Side-chain preferences of a minibinder against the XRCC1 BRCT domain

A loop leucine near the target's C-terminus offered a distinctive hydrophobic foothold, with a proline close by and a tryptophan toward one edge of the site. The target was the BRCT domain of the rat DNA repair protein XRCC1, and the binder was an 86-residue helical minibinder. All structures and changes in binding described here were computed, and none was measured.

Target sequence: ELPDFFQGKHFFLYGEFPGDERRKLIRYVTAFNGELEDYMSDRVQFVITAQEWDPNFEEALMENPSLAFVRPRWIYSCNEKQKLLPHQLYGV

Starting binder sequence: MKFSNLSPRRQRYVLDFVDSLFEIYDEDDFDIKDILKEFVKNFDEDEAEDYAEAFEDAFEDGDREAAAEVAAEFLIKYGNGLFYNQ

Folding the sequences together gives this model.
């Protein structure tokens, strides 16, 4: 049985992702019991993005100061280690 | 002291970063240098090693304040959008 270390966590995949990465991210988030949001709702806690910081992220933070902007590497590393790693080490 | 000159929000970011590194620093499969190289695009290898050693020394001494000064210096130089846009 897979770990559930994303339980209770709400993710939004922002922007473009190279190759099959979007599909992999969906698979990993779901596999570890995270929830994927279809849009930037109030429930989103983690915005996963492959792009660099842009002004739209600052606008989102003004509306929701608790948002974390995190590189896909965080999801991949959690999968590789089979446990929740601190997302602060993978920020955008 | 670089840490004490930061805004309260940036000080919190620094401490969260430090606590996150401390959480993983002595794990068998983890290397602080590798984390820093993931954090900074095209990070100079020697510089990454110097920061990793400084963090490891602080953590071995249990010196959270020393780690915060190392992290403050690092994040002032290499901080991401969250650090600079708060």
């Amino acid at each position: 049985e897979l770990p559930d270390f994303f339980q209770g966590k709400h993710f939004f995949l922002y922007g473009e992702f190279p190759g099959d990465e979007r599909r992999k991210l969906i698979r990993y988030v779901t596999a570890f019991n995270g929830e994927l949001e279809d849009y930037m709702s109030d429930r989103v806690q983690f915005v996963i993005t492959a792009q660099e910081w842009d002004p739209n992220f600052e606008e989102a933070l003004m509306e929701n100061p608790s948002l974390a902007f995190v590189r896909p590497r965080w999801i991949y590393s959690c999968n590789e280690k089979q446990k929740l790693l601190p997302h602060q080490l993978y920020g955008v | 002291m670089k840490f004490s000159n930061l805004s309260p929000r940036r000080q919190r970011y620094v401490l969260d970063f430090v606590d996150s590194l401390f959480e993983i620093y002595d794990e068998d499969d983890f290397d602080i240098k590798d984390i820093l190289k993931e954090f900074v695009k095209n990070f100079d290898e020697d510089e990454a090693e110097d920061y990793a050693e400084a963090f490891e020394d602080a953590f071995e001494d249990g010196d959270r304040e020393a780690a915060a000064e190392v992290a403050a210096e690092f994040l002032i130089k290499y901080g991401n959008g969250l650090f600079y846009n708060q």

In the starting model, the binder's first helix lay across target Pro86 and Leu89, with Ile35 of the second helix also reaching Leu89. An acidic binder loop paired with target Lys81 and Lys83, while the binder's C-terminal segment met Trp53, Gly91 and Val92. Each mutant was compared with the reference, meaning the best design up to that point.

The E23N mutant scored level with the reference. Binder Glu23, in the first helix, had rested against target Pro86, whereas the shorter, neutral asparagine made no lasting contact. That contact appeared dispensable.

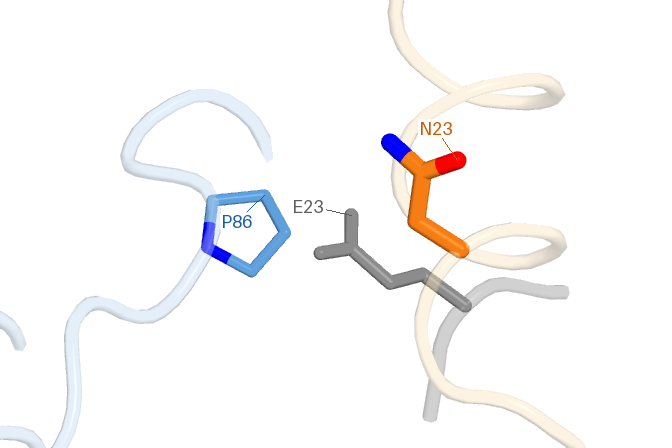
E23N beside target Pro86, with the old side chain gray, the new one orange and target residues blue. These views use one predicted model apiece and draw its polar contacts as dashes; the description keeps to bonds found in a majority of the models.

E27D, in the acidic loop, also left the score essentially unchanged. Aspartate kept the charge and the salt bridge to target Lys83, although binder Asp29 lost its bridge to Lys81. Either acid seemed to serve here.

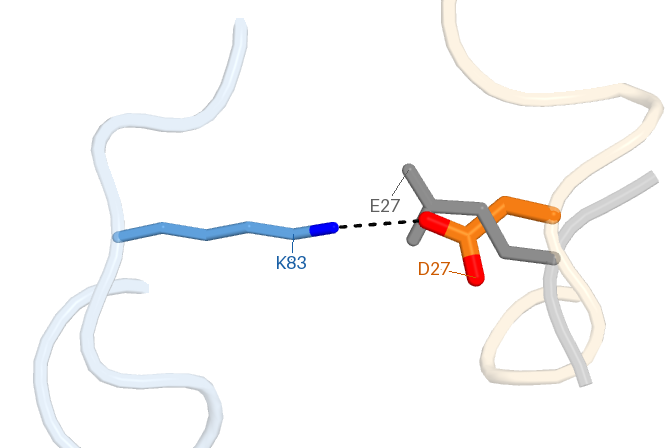
E27D near target Lys83.

Together, E38Q and L82I scored below the reference. Binder Glu38, in the second helix, had touched target Arg73 and hydrogen-bonded through its backbone to Arg71, while Leu82, in the fifth helix, had leaned on Trp53. The mutant could not be placed reliably on the target, so the loss of charge and the altered branching could not be judged separately.

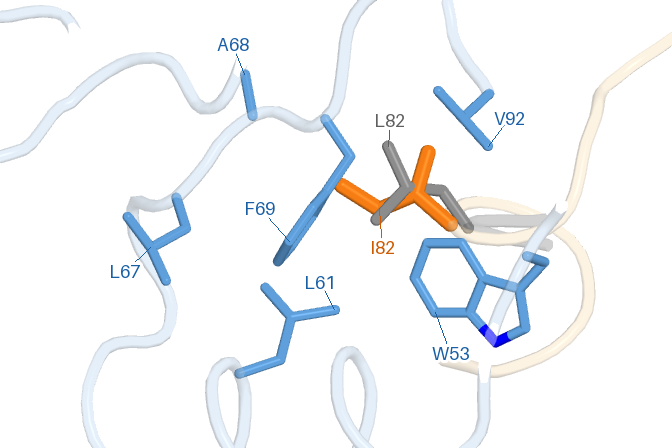
L82I with target Trp53, Leu67, Ala68, Phe69 and Val92.

The mutant combining S20L and G81K likewise scored lower. Binder Ser20 had contacted target Pro86 and Leu89 and hydrogen-bonded to Gln88, and Gly81 had formed a backbone hydrogen bond with Val92. Leucine removed a hydroxyl and lysine added a long, charged chain, but the predicted arrangement was too uncertain to show which mattered.

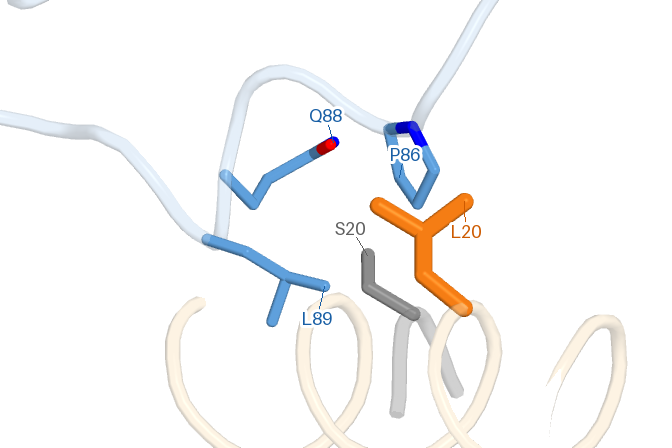
S20L, overlaid on the earlier design's pose, near target Pro86, Gln88 and Leu89.

F17D with N80Q scored far below the reference. Binder Phe17, in the first helix, had covered target Leu89, and loop residue Asn80 had hydrogen-bonded to the backbone of Gly91 and Val92. No dependable binding mode emerged. A carboxylate would be a poor partner for leucine, though the longer amide at position 80 may also have contributed.

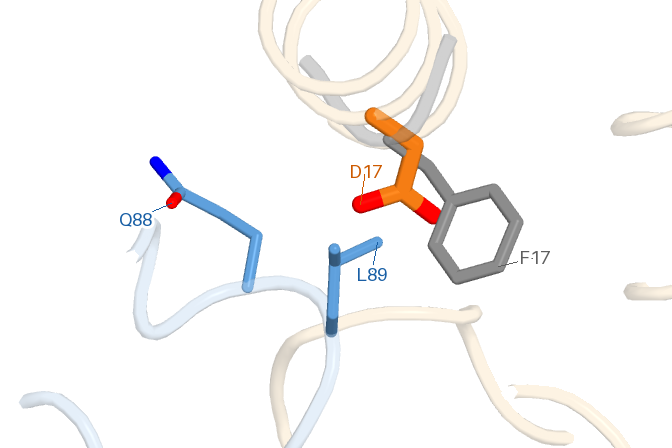
F17D, overlaid on the earlier design's pose, near target Gln88 and Leu89.

Pairing F17V with F39W gave a score below the reference. Valine shortened the side chain facing target Leu89, while tryptophan enlarged a second-helix residue that had only grazed Arg71, Gln88 and Leu89. The complex was again uncertain, leaving lost packing and added bulk as possible causes.

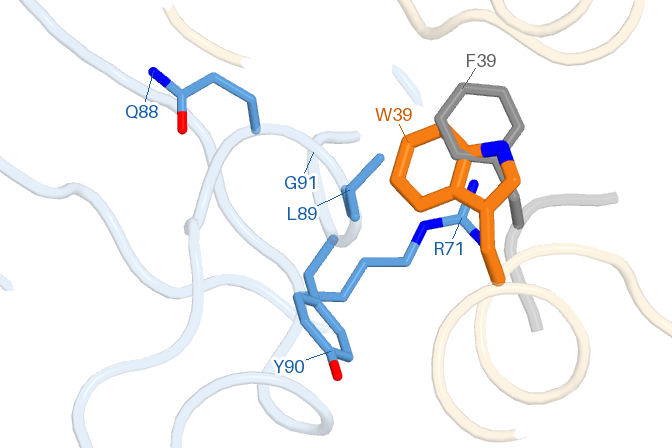
F39W near target Arg71, Gln88, Leu89 and Tyr90.

I35F scored far above the reference and replaced it. Binder Ile35 had reached only target Leu89, but phenylalanine spanned Pro86, Leu89 and Tyr90, suggesting that its broad ring filled this hydrophobic patch better. The binder also shifted: Tyr13 gained a hydrogen bond to the target's Gln88 backbone, and Phe17 reached Pro86. Binder Ser20 lost its bond to Gln88, and both Ser20 and Leu21 left Leu89.

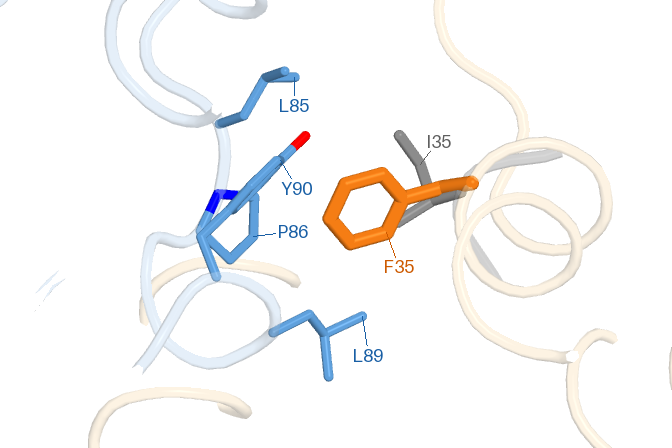
I35F with target Leu85, Pro86, Leu89 and Tyr90, the old binder overlaid on the new pose.

With F35V, the score fell far below that of the new reference. Valine kept target Leu89 but lost Pro86 and Tyr90, much like the original isoleucine. Hydrophobicity alone therefore seemed insufficient without the ring's reach.

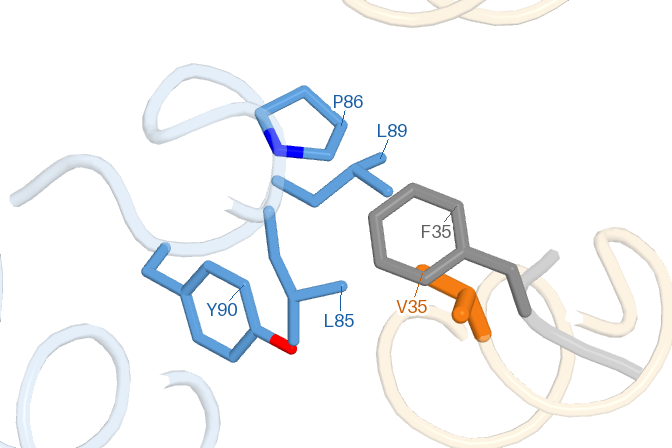
F35V with target Leu85, Pro86, Leu89 and Tyr90.

D46S made no appreciable difference to the score. Neither aspartate nor serine at this position in the binder's third helix held a contact with the target, consistent with a charge too remote to matter.

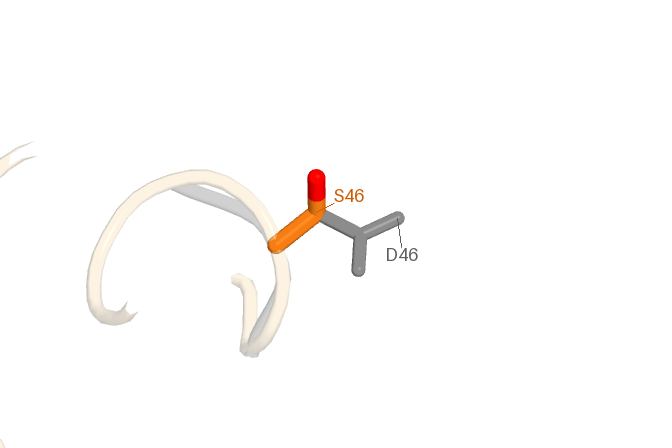
D46S, with no target residue close enough to be drawn.

The D16F and L21F mutant scored far below the reference. In the binder's first helix, Asp16 had only brushed target Gln88, while Leu21 had sat against Pro86. Two added rings may have crowded this face, but without a trustworthy model of the complex, neither edit could be singled out.

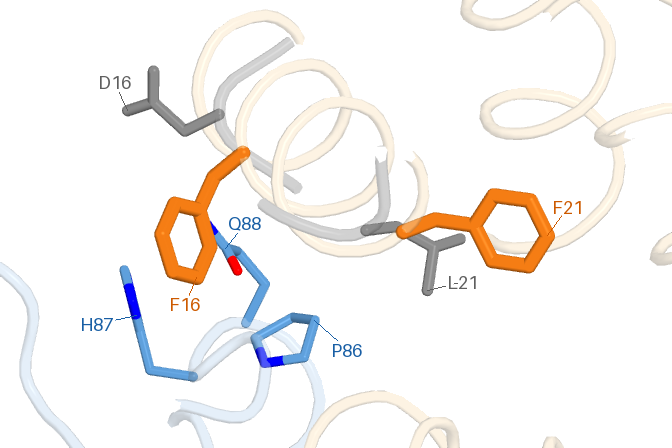
D16F and L21F, overlaid on the earlier design's pose, near target Pro86, His87 and Gln88.

F39V together with G81Y scored on a par with the reference. Valine preserved the contacts that binder Phe39 now made with target Leu89 and Tyr90. Gly81 had been only marginally touching target Val92, whereas tyrosine formed a backbone hydrogen bond there and both packed against and hydrogen-bonded to Trp53. Binder Phe74 gained Leu89, but Asn85 and Gln86 lost Trp53, and Gln86 lost its bond to the Phe69 backbone. Gains and losses may have cancelled, and neither edit was kept.

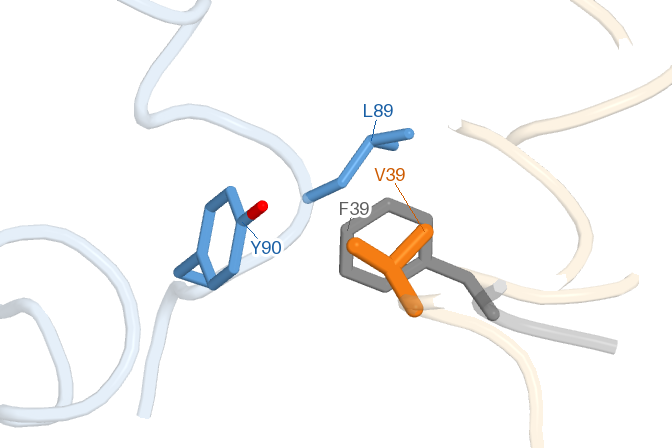
F39V beside target Leu89 and Tyr90.

On its own, F17L scored far below the reference. Binder Phe17 had covered target Pro86, Gln88 and Leu89, and leucine retained only the first two. Although binder Phe74 came into contact with Leu89, it apparently could not make up for the missing ring.

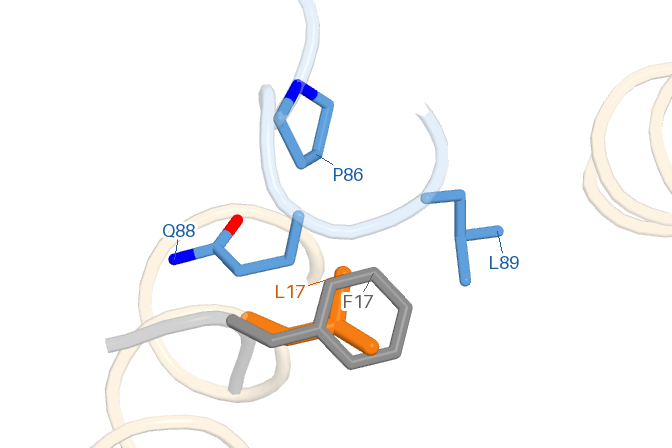
F17L with target Pro86, Gln88 and Leu89.

K37E with L82Q scored far above the reference, and both edits were carried forward. Binder position 37, in the second helix, had no stable target contact with either charge. Leu82 had been resting on target Gly91, whereas glutamine packed against Trp53 and Ala68, hydrogen-bonded to the backbone of Leu67 and Phe69, and paired its own backbone with Val92. Binder Gly81 also bonded to Val92, and Phe74 and Asn80 gained contacts with Leu89 and Gly91, respectively, while Gln86 gave up Trp53 and Phe69. An amide can satisfy backbone groups that leucine cannot, making Gln82 a plausible source of the gain, but the charge reversal was never tested separately.

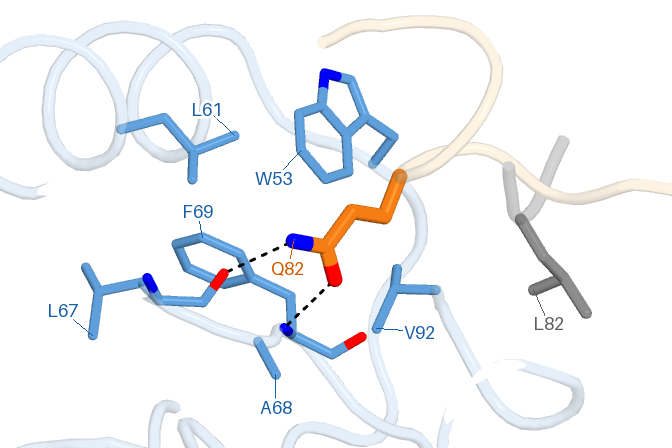
L82Q with target Trp53, Leu67, Ala68, Phe69 and Val92, the old binder overlaid on the new pose.

The score for S20Q stayed close to that of the reference. Glutamine touched target Pro86 as serine had. Binder Leu75 gained contact with Leu89, while Ile24 and Glu27 lost packing against Leu85 and Lys83, respectively. The position seemed to accept a longer polar side chain without benefit.

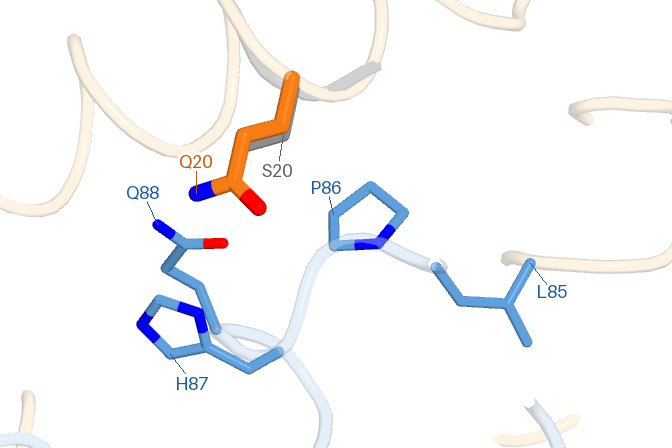
S20Q near target Pro86, His87 and Gln88.

Combining F17G and F39V put the score far below the reference. Glycine scarcely reached target Pro86 and Gln88 and lost Leu89, while Val39 still contacted Leu89 and Tyr90. Binder Ile24 lost Leu85, and new polar bonds from Glu38 to target Arg73, Ser77 and Tyr90 did not rescue the design. Removal of the Phe17 ring was the likelier cause, since F39V had appeared in a neutral mutant and every replacement of Phe17 had accompanied a decline.

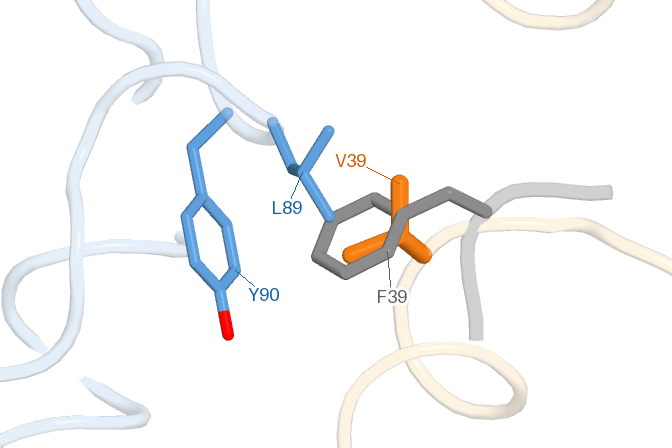
F39V beside target Leu89 and Tyr90.

The N80S and G81S pair scored below the reference. Binder Ser80 still touched target Gly91 but lacked the hydrogen bond that Asn80 now made to the Gln88 backbone. Ser81 kept the backbone bond to Val92. The lost bond offered a reasonable explanation, although a cost from replacing the flexible glycine could not be excluded.

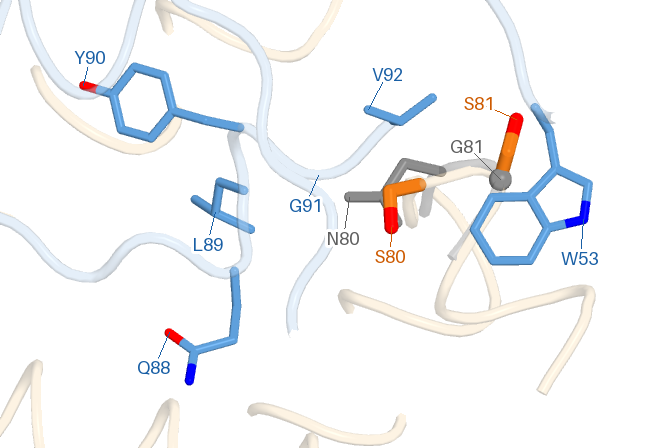
N80S and G81S near target Gln88, Gly91 and Val92.

L75K scored far below the reference. Binder Leu75, in the fourth helix, had made only glancing contact with target Leu89, and the lysine mutant had no well-defined position on the target. So slight a contact did not explain the drop; a charge here may have disturbed the binder's own packing or the neighbouring hydrophobic interface.

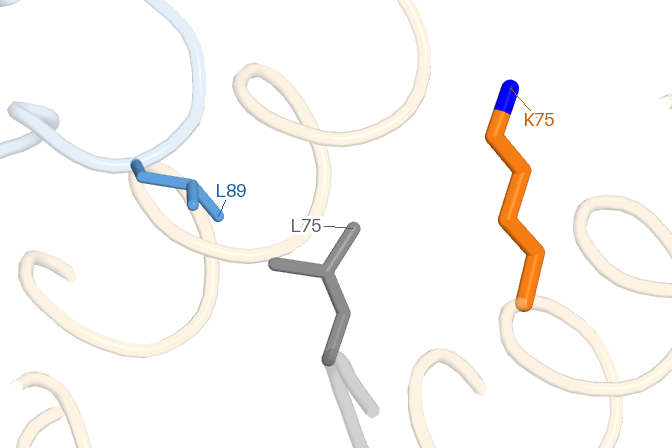
L75K, overlaid on the earlier design's pose, near target Leu89.

The best design overall carried I35F, K37E and L82Q. It scored far above the starting binder, and its interface was predicted with confidence.

Final binder sequence: MKFSNLSPRRQRYVLDFVDSLFEIYDEDDFDIKDFLEEFVKNFDEDEAEDYAEAFEDAFEDGDREAAAEVAAEFLIKYGNGQFYNQ

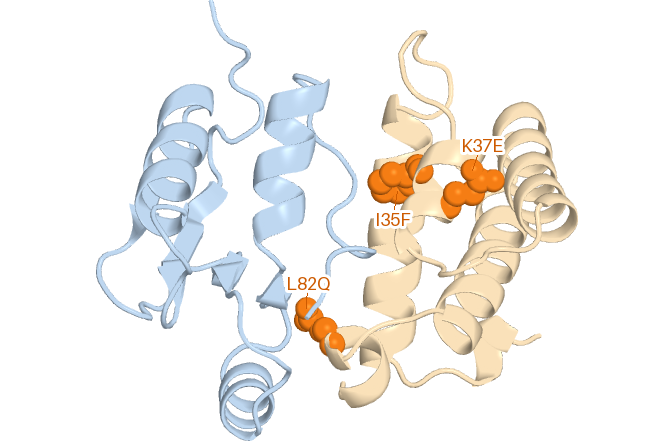
The final complex, with the target pale blue, the binder pale orange and side chains that differ from the start as orange spheres.

The predictions favored broad hydrophobic coverage of target Pro86, Leu89 and Tyr90, above all by phenylalanines at binder positions 17 and 35, with Leu21, Ile24, Phe39 and Phe74 lining the same region. Around that core, the preferred design used polar side chains to reach the target's backbone: Tyr13 and Asn80 at Gln88, and Gln82 at Leu67 and Phe69, though the benefit of Gln82 was seen only alongside Glu37. Either acid at position 27 could pair with target Lys83, and the single edits tried at positions 20, 23 and 46 mattered little. The predictions argued against smaller side chains at 17 or 35 and lysine at 75 and, less specifically, against adding rings at both 16 and 21 or placing serines at both 80 and 81.